# Designing a minibinder against hydroxyacylglutathione hydrolase

A tyrosine on a loop of hydroxyacylglutathione hydrolase stood out at this site, surrounded in the starting model by side chains from several helices of a 77-residue minibinder. All structures and binding effects described here were computed, and none was measured.

Target sequence: MISLFPCLNDNYGFLLVEPDSGLCATIDTPDGAEIDAQLQKRGLTLTHILNTHHHYDHVGGNQFLKDKYGATIVGPKADAARIPGIDIALAGGEVFKFGAYDIHIIDTPGHTLGHCAYYVPDEASVFVGDTIFVMGCGRLFEGTPAQMFDSLSKLAALHQDTKIYCAHEYTLSNAAFAVTAEPDNNDLKRAVTSANALRDKGQPTVPTTVGIELKTNPFMRAKTPEILGEIRAAKDKF

Starting binder: GERERFRRVDAAMRKAMANPVEVLEEVIRRLDARGHTALAEEQRRMLSPRDRERNAREGLYGGDPEVERALLEIAAE

Here is the predicted structure of the unmutated complex.
Amino acid sequence: MISLFPCLNDNYGFLLVEPDSGLCATIDTPDGAEIDAQLQKRGLTLTHILNTHHHYDHVGGNQFLKDKYGATIVGPKADAARIPGIDIALAGGEVFKFGAYDIHIIDTPGHTLGHCAYYVPDEASVFVGDTIFVMGCGRLFEGTPAQMFDSLSKLAALHQDTKIYCAHEYTLSNAAFAVTAEPDNNDLKRAVTSANALRDKGQPTVPTTVGIELKTNPFMRAKTPEILGEIRAAKDKF
Amino acid sequence: GERERFRRVDAAMRKAMANPVEVLEEVIRRLDARGHTALAEEQRRMLSPRDRERNAREGLYGGDPEVERALLEIAAE
């Protein structure tokens, strides 16, 4: 069972519950107090924190939630030194047992060098942090276009119906750029119309799917690392 | 220690989020003055014409030790 809720200015908090064991994880900790409030509202006890990378809006609640709940902090091995309170460091290809669920670690360098995604096939879902957004991708703070291209290729290889839970509500700003990158893409135009309708009602545009992003996301659709780099550079100046 | 430093940076970060563009501009000025020119230029790219406030928040959240140092100084003033 997956729940999402707004945190900070434009982050999402996520709760993942495995119902047989009652294990409860948050994917990243953008706002420890809000996550705590959402746990209490649902009558849940937090058992795990799964961090995607070290940026403050992803780990800021780690210490507070670990102090309150005794939660086990899981994170990517490549970023372990920068994740506060980390207990378990995992590399891409490893599987983390979460009650009856298998959680697959996927290394997704690009936004940061140590970034990872958490693939939960039992929920047909992947938590991608700041690797990819609806109609966009993360800025390359530490990685290269080649690294991000490879990382997006790993996500594109998942089943097309796999839900993508990305960490920010950036869709309308991403859409504004995306239409300049692919002005003749009708799937993108329809996705922009749908996103505007959701945001007019104050509703989230997350989750999306692998299949949708393959038709609409100019970064997922980039055919080479060089093209991805050009699109990313153009968006950085947009 | 590490926990106390994290708490101070978190508090400075929350204060910065009230005016993230202005704070990032001041961070950039301090980075340049200290000779962190490559880092300053990277942070300057966050101030592109569109979505400046959201982009500035991303630049500040990045966790670079010299950005954190500047944030702590600004918060103390």
């Amino acid at each position: 069972m997956i729940s999402l809720f707004p945190c900070l200015n434009d982050n999402y908090g996520f709760l993942l519950v495995e119902p047989d064991s009652g294990l409860c994880a948050t994917i990243d900790t953008p706002d420890g107090a809000e996550i705590d409030a959402q746990l209490q509202k649902r009558g849940l006890t937090l058992t795990h924190i799964l961090n995607t990378h070290h940026h403050y809006d992803h780990v800021g609640g780690n210490q507070f939630l670990k102090d309150k709940y005794g939660a086990t902090i899981v994170g990517p091995k490549a970023d372990a030194a920068r994740i506060p309170g980390i207990d378990i460091a995992l590399a891409g290809g490893e599987v983390f047992k979460f009650g009856a669920y298998d959680i697959h670690i996927i290394d997704t360098p690009g936004h940061t060098l140590g970034h990872c995604a958490y693939y939960v096939p039992d929920e047909a879902s992947v938590f991608v942090g700041d690797t990819i957004f609806v109609m966009g991708c993360g800025r390359l703070f530490e990685g290269t276009p080649a690294q991000m291209f490879d990382s997006l290729s790993k996500l594109a290889a998942l089943h097309q119906d796999t839900k993508i839970y990305c960490a920010h509500e950036y869709t309308l700003s991403n859409a504004a750029f995306a239409v300049t990158a692919e002005p003749d893409n009708n799937d993108l135009k329809r996705a922009v119309t749908s996103a505007n309708a959701l945001r007019d009602k104050g509703q989230p545009t997350v989750p999306t799917t692998v299949g949708i992003e393959l038709k609409t996301n100019p970064f997922m659709r980039a055919k080479t690392p060089e093209i991805l780099g050009e699109i990313r550079a153009a968006k950085d100046k947009f | 220690g590490e926990r106390e430093r994290f708490r101070r940076v978190d508090a400075a970060m929350r204060k910065a989020m009230a005016n993230p563009v202005e704070v990032l501009e001041e961070v950039i000025r301090r980075l340049d003055a200290r000779g962190h020119t490559a880092l300053a230029e990277e942070q300057r790219r966050m101030l592109s014409p569109r979505d400046r406030e959201r982009n500035a928040r991303e630049g500040l959240y990045g966790g670079d030790p010299e950005v954190e140092r500047a944030l702590l100084e600004i918060a103390a003033e």

The binder's first helix lay against that tyrosine, target Tyr56, while its third and fourth helices reached target Arg139, Phe141 and Tyr170. Each candidate made one change to the template, meaning the best design so far.

## Met46Val

The model indicated that Met46Val greatly weakened the interface. Binder Met46, in the third helix, had rested against target Arg139 and Phe141, and the valine candidate could not be placed reliably. A short, branched side chain probably lacked methionine's reach.

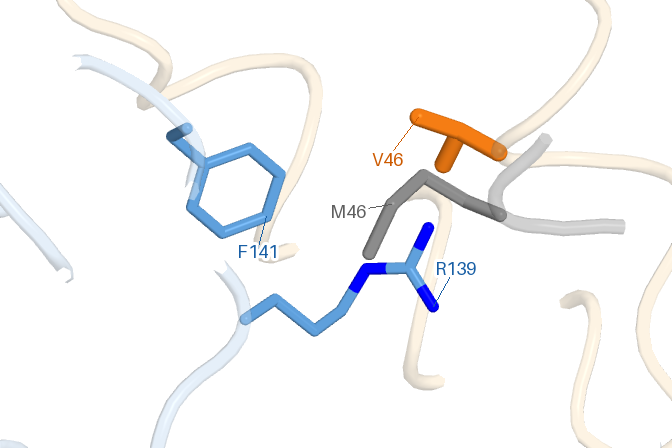
Met46Val beside target Arg139 and Phe141, with the old side chain gray, the new one orange and target residues blue. Dashes in these pictures mark polar contacts in a single prediction; the text follows the consensus of the predictions, so the two can differ.

## Phe6Ala

Against the target, Phe6Ala made for a much worse predicted binder. From the first helix, the binder's Phe6 ring had covered target Tyr56, Val59, Gly60 and Pro84. Alanine gave no dependable pose, presumably because a methyl group left this largely nonpolar patch unfilled.

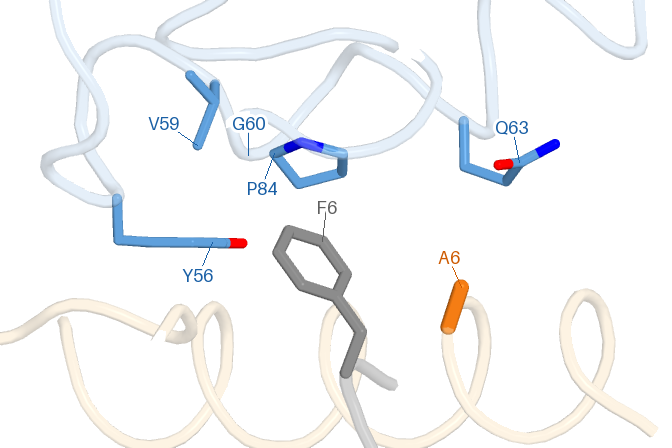
Phe6Ala with target Tyr56, Val59, Gly60, Gln63 and Pro84.

## Glu58Val

Glu58Val, when placed in the template, shifted predicted binding sharply for the worse. Binder Glu58, in the fourth helix, had formed a salt bridge with target Arg139 and both hydrogen-bonded to and leaned on Tyr170. Valine could make neither polar interaction, which may explain why no convincing complex emerged.

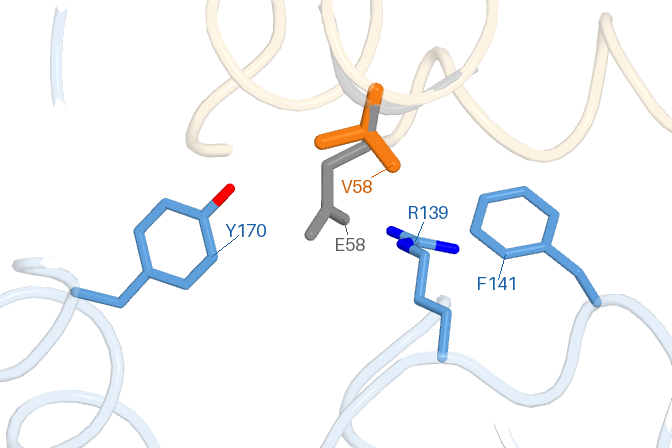
Glu58Val with target Arg139, Phe141 and Tyr170.

## Arg54Tyr

Relative to the template, Arg54Tyr was predicted to bind worse. Both residues at this fourth-helix position lay against target Tyr170, so the contacts did not explain the decline. Arginine's charge or flexibility may have mattered.

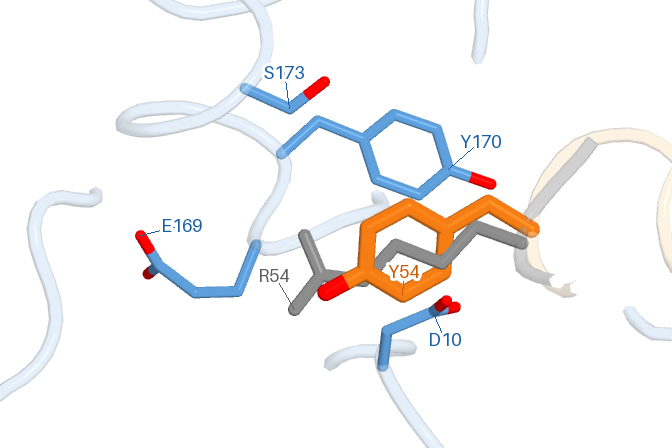
Arg54Tyr with target Asp10, Glu169, Tyr170 and Ser173.

## Pro49Gly

Swapping in Pro49Gly gave a far stronger predicted binder, which became the template. In a binder loop, proline had only grazed target Phe238, and glycine only grazed Lys237 and Phe238. Elsewhere, binder Asp10 gained a hydrogen bond and packing with target Tyr56, while binder Glu68 lost its packing there. With so little direct contact, the benefit may have come from a freer backbone that let the binder settle differently.

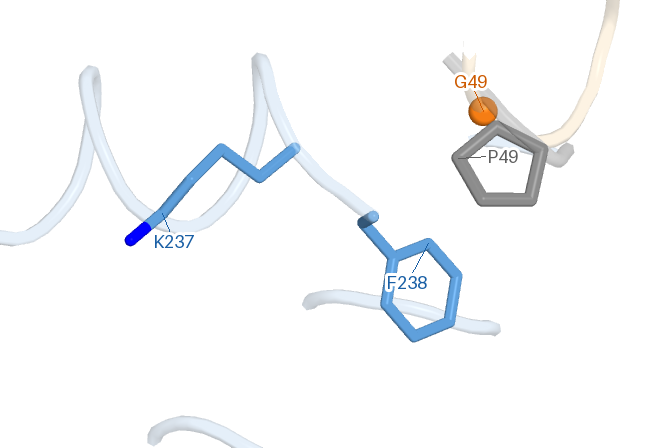
Pro49Gly near target Lys237 and Phe238.

## Tyr61Asn

With Tyr61Asn, binding was expected to be poorer. Like tyrosine, asparagine at this fourth-helix position made a backbone-to-backbone hydrogen bond with target Tyr56 and sat against Tyr56 and Asp57. Binder Phe6 lost touch with target Pro84, hinting at a small shift, but the local contacts offered no explanation.

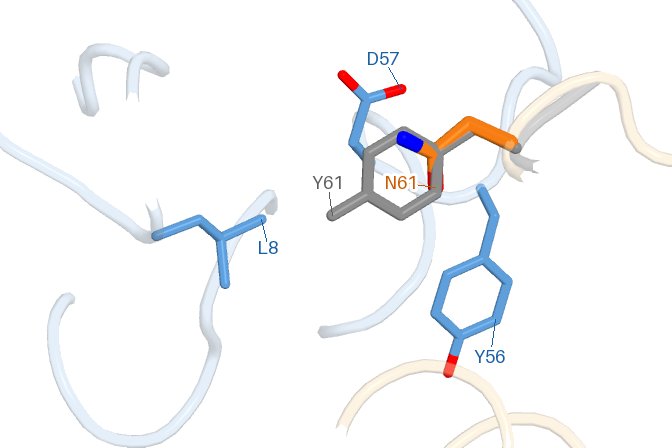
Tyr61Asn with target Leu8, Tyr56 and Asp57.

## Gly62Ala

The model indicated that Gly62Ala strengthened the interface, and the change was carried forward. Binder Gly62, in the fourth helix, had made a backbone hydrogen bond to target His54, whereas alanine nestled against His55 and Phe141. Binder Glu68 returned to target Tyr56 with packing and a hydrogen bond, as binder Asp10 lost its own bond to that residue. The methyl group probably filled a small gap, and it may also have steadied the helix.

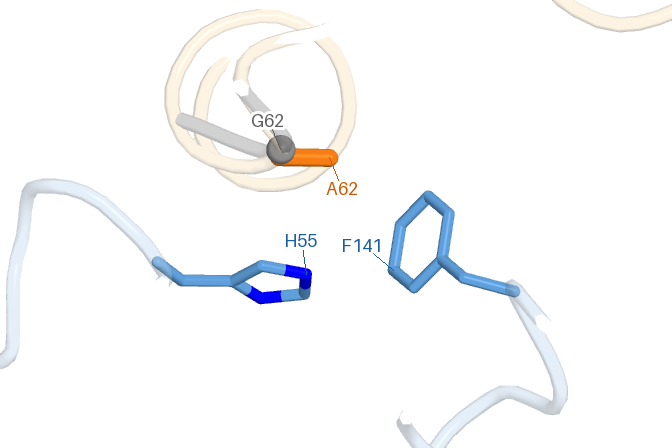
Gly62Ala with target His55 and Phe141.

## Glu58Phe

Against the target, Glu58Phe made for a far worse predicted binder. The template's glutamate had paired with target Arg139, hydrogen-bonded to Tyr170 and touched Phe141, but phenylalanine left the pose unresolved. Small and large hydrophobic replacements had now both fared badly, suggesting that the carboxylate mattered even among aromatic neighbors.

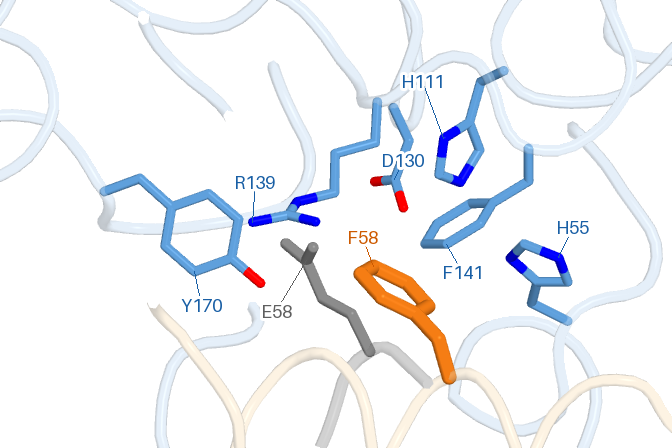
Glu58Phe with target His55, His111, Asp130, Arg139, Phe141 and Tyr170.

## Asp10Ile

Asp10Ile shifted predicted binding favorably and joined the template. Binder Asp10, in the first helix, had by then only brushed target Tyr56 and Gly60, while isoleucine packed against both. A nonpolar side chain likely suited the ring and the small glycine better than a carboxylate did. Binder Arg14 also gained a salt bridge with target Asp31.

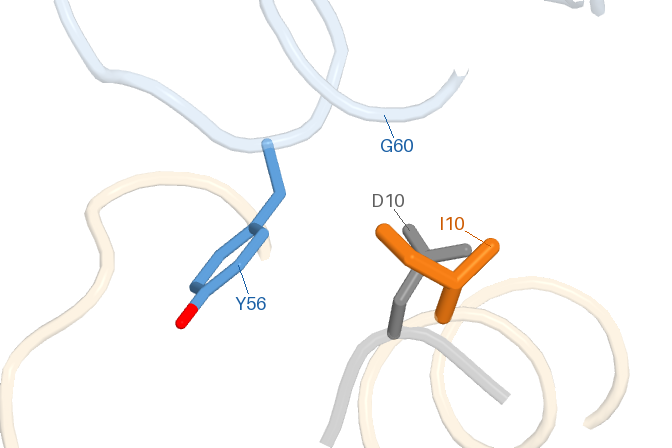
Asp10Ile with target Tyr56 and Gly60.

## Tyr61Gln

Relative to the template, Tyr61Gln was predicted to bind about the same, and it was not kept. Glutamine preserved the backbone bond to target Tyr56 and the contact with Asp57, but no longer packed against Tyr56. An aromatic ring was apparently not essential at this binder position.

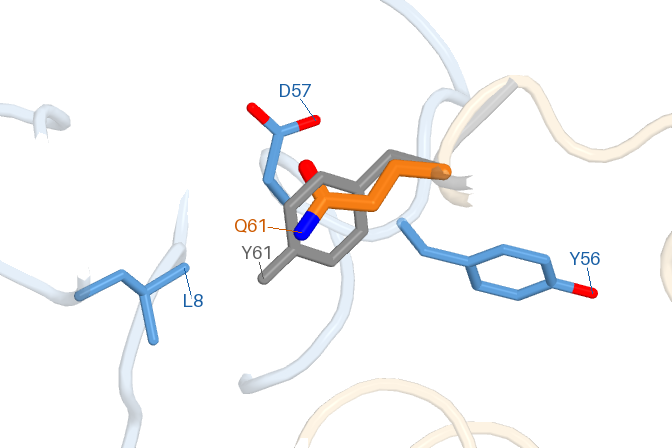
Tyr61Gln with target Leu8, Tyr56 and Asp57.

## Asp51Leu

Swapping in Asp51Leu left a much weaker predicted binder. Binder Asp51, in the loop, had made only glancing contact with target Ser173, yet leucine yielded no trustworthy pose. That contact could not account for the loss. Aspartate may have shaped the loop or complemented nearby positive charges on the target.

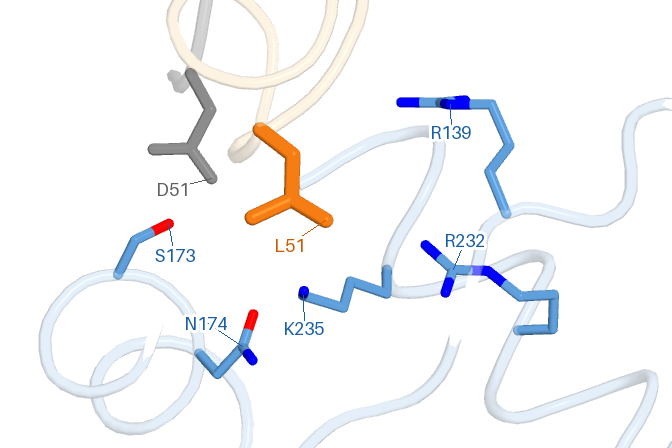
Asp51Leu laid onto the earlier design's pose, with target Arg139, Ser173, Asn174, Arg232 and Lys235.

## Glu68Lys

With Glu68Lys, binding was expected to be comparable, so the template stood. From the binder's fifth helix, both side chains lay along target Tyr56 and hydrogen-bonded to it. A tyrosine hydroxyl can donate or accept a hydrogen bond, which may be why reversing the charge mattered little.

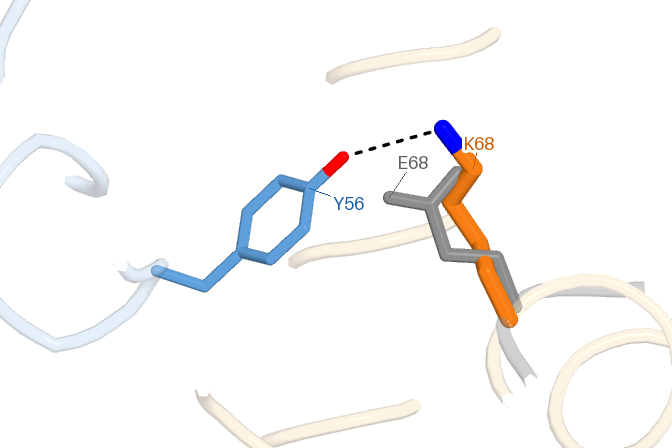
Glu68Lys beside target Tyr56.

## Tyr61Ile

The model indicated that Tyr61Ile weakened the interface. Isoleucine kept the backbone bond to target Tyr56 and the contact with Asp57, but lost packing against Tyr56. Glutamine had done the same without penalty, so the contacts did not separate them. Isoleucine and asparagine both branch closer to the backbone than glutamine does, and may have lacked its reach or tyrosine's.

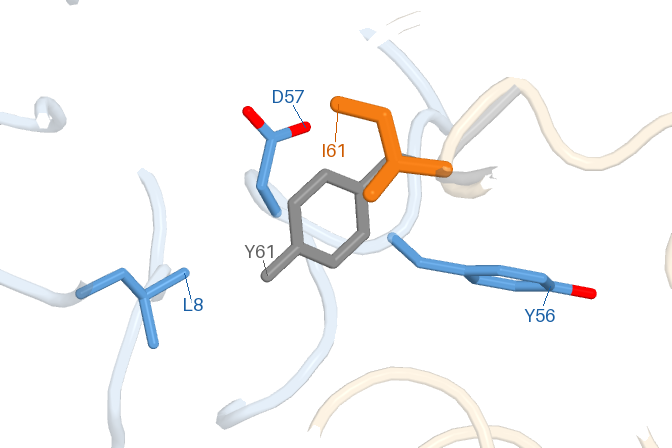
Tyr61Ile with target Leu8, Tyr56 and Asp57.

## Arg50Ile

Against the target, Arg50Ile made for a far worse predicted binder. Binder Arg50, in the loop, had lain against the target's terminal Phe238, and their backbones had shared a hydrogen bond. The isoleucine candidate found no settled placement. Arginine's long, charged side chain may have held the loop where that bond could form.

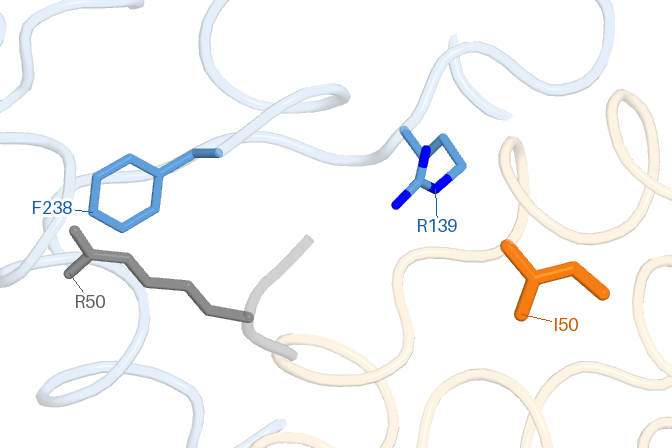
Arg50Ile laid onto the earlier design's pose, with target Arg139 and Phe238.

## Val9Ile

Val9Ile left predicted binding about where it was, and the template kept valine. Both residues, in the binder's first helix, rested against target Tyr56. The extra carbon seemed to be accommodated without adding anything useful.

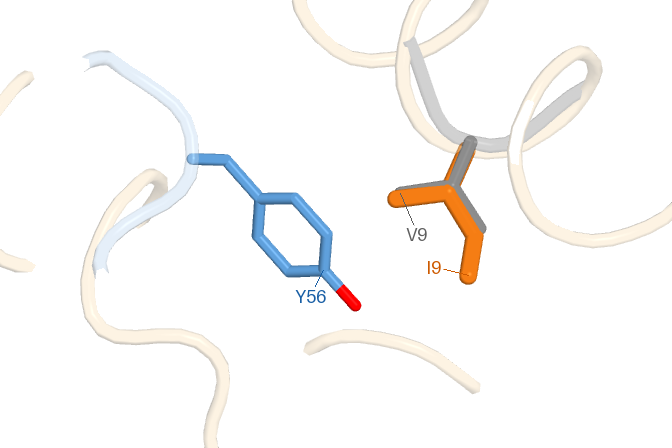
Val9Ile beside target Tyr56.

## Arg50Met

Relative to the template, Arg50Met was predicted to bind far worse. Methionine gave up both the backbone bond and the packing with target Phe238, and lay against Ser173 and Ala176 instead. Binder Ala62 gained a backbone bond to target His55, but binder Arg3 lost its packing with target Gln63, and binder Ile10 left Tyr56 and Gly60. Taken with the isoleucine result, this suggested that length alone could not replace arginine's charged tip.

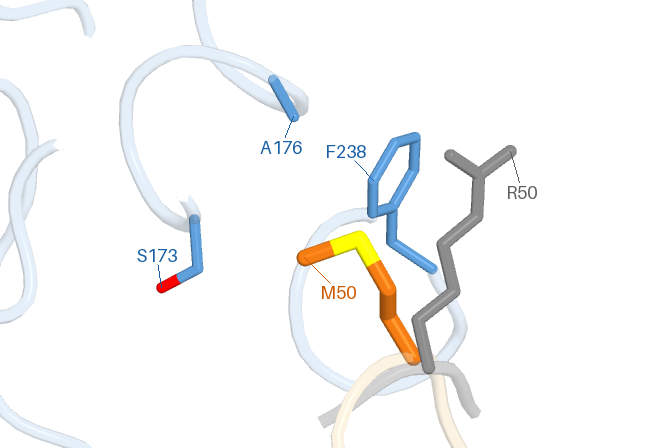
Arg50Met with target Ser173, Ala176 and Phe238.

## The resulting design

The best design combined Pro49Gly, Gly62Ala and Asp10Ile. It was predicted to bind far better than the starting design, and its interface was modelled with confidence.

Final binder: GERERFRRVIAAMRKAMANPVEVLEEVIRRLDARGHTALAEEQRRMLSGRDRERNAREGLYAGDPEVERALLEIAAE

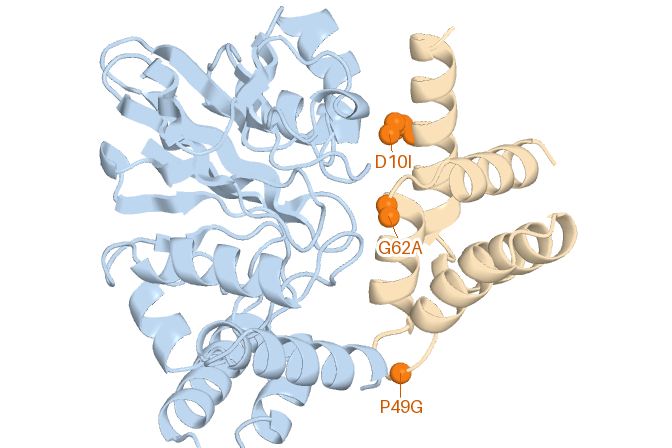
The final complex, with the target pale blue, the binder pale orange and side chains that differ from the start shown as orange spheres.

## What the predictions favored

Around target Tyr56 and Gly60, the predictions favored nonpolar cover from the binder: a large ring at position 6, isoleucine at 10, and valine or isoleucine at 9. Binder position 61 bonded to Tyr56 through its backbone and did best with tyrosine or glutamine, while 68 accepted a long polar residue of either charge.

Around target Arg139, Phe141 and Tyr170, they favored the binder's long Met46, acidic Glu58, basic Arg54 and small Ala62. In the binder loop, they preferred flexible Gly49, Arg50 against target Phe238, and Asp51 despite its scant contact.

The changes to avoid were shrinking binder positions 6 or 46, putting asparagine or isoleucine at 61 or tyrosine at 54, and replacing the charged residues at 50, 51 or 58 with hydrophobic ones.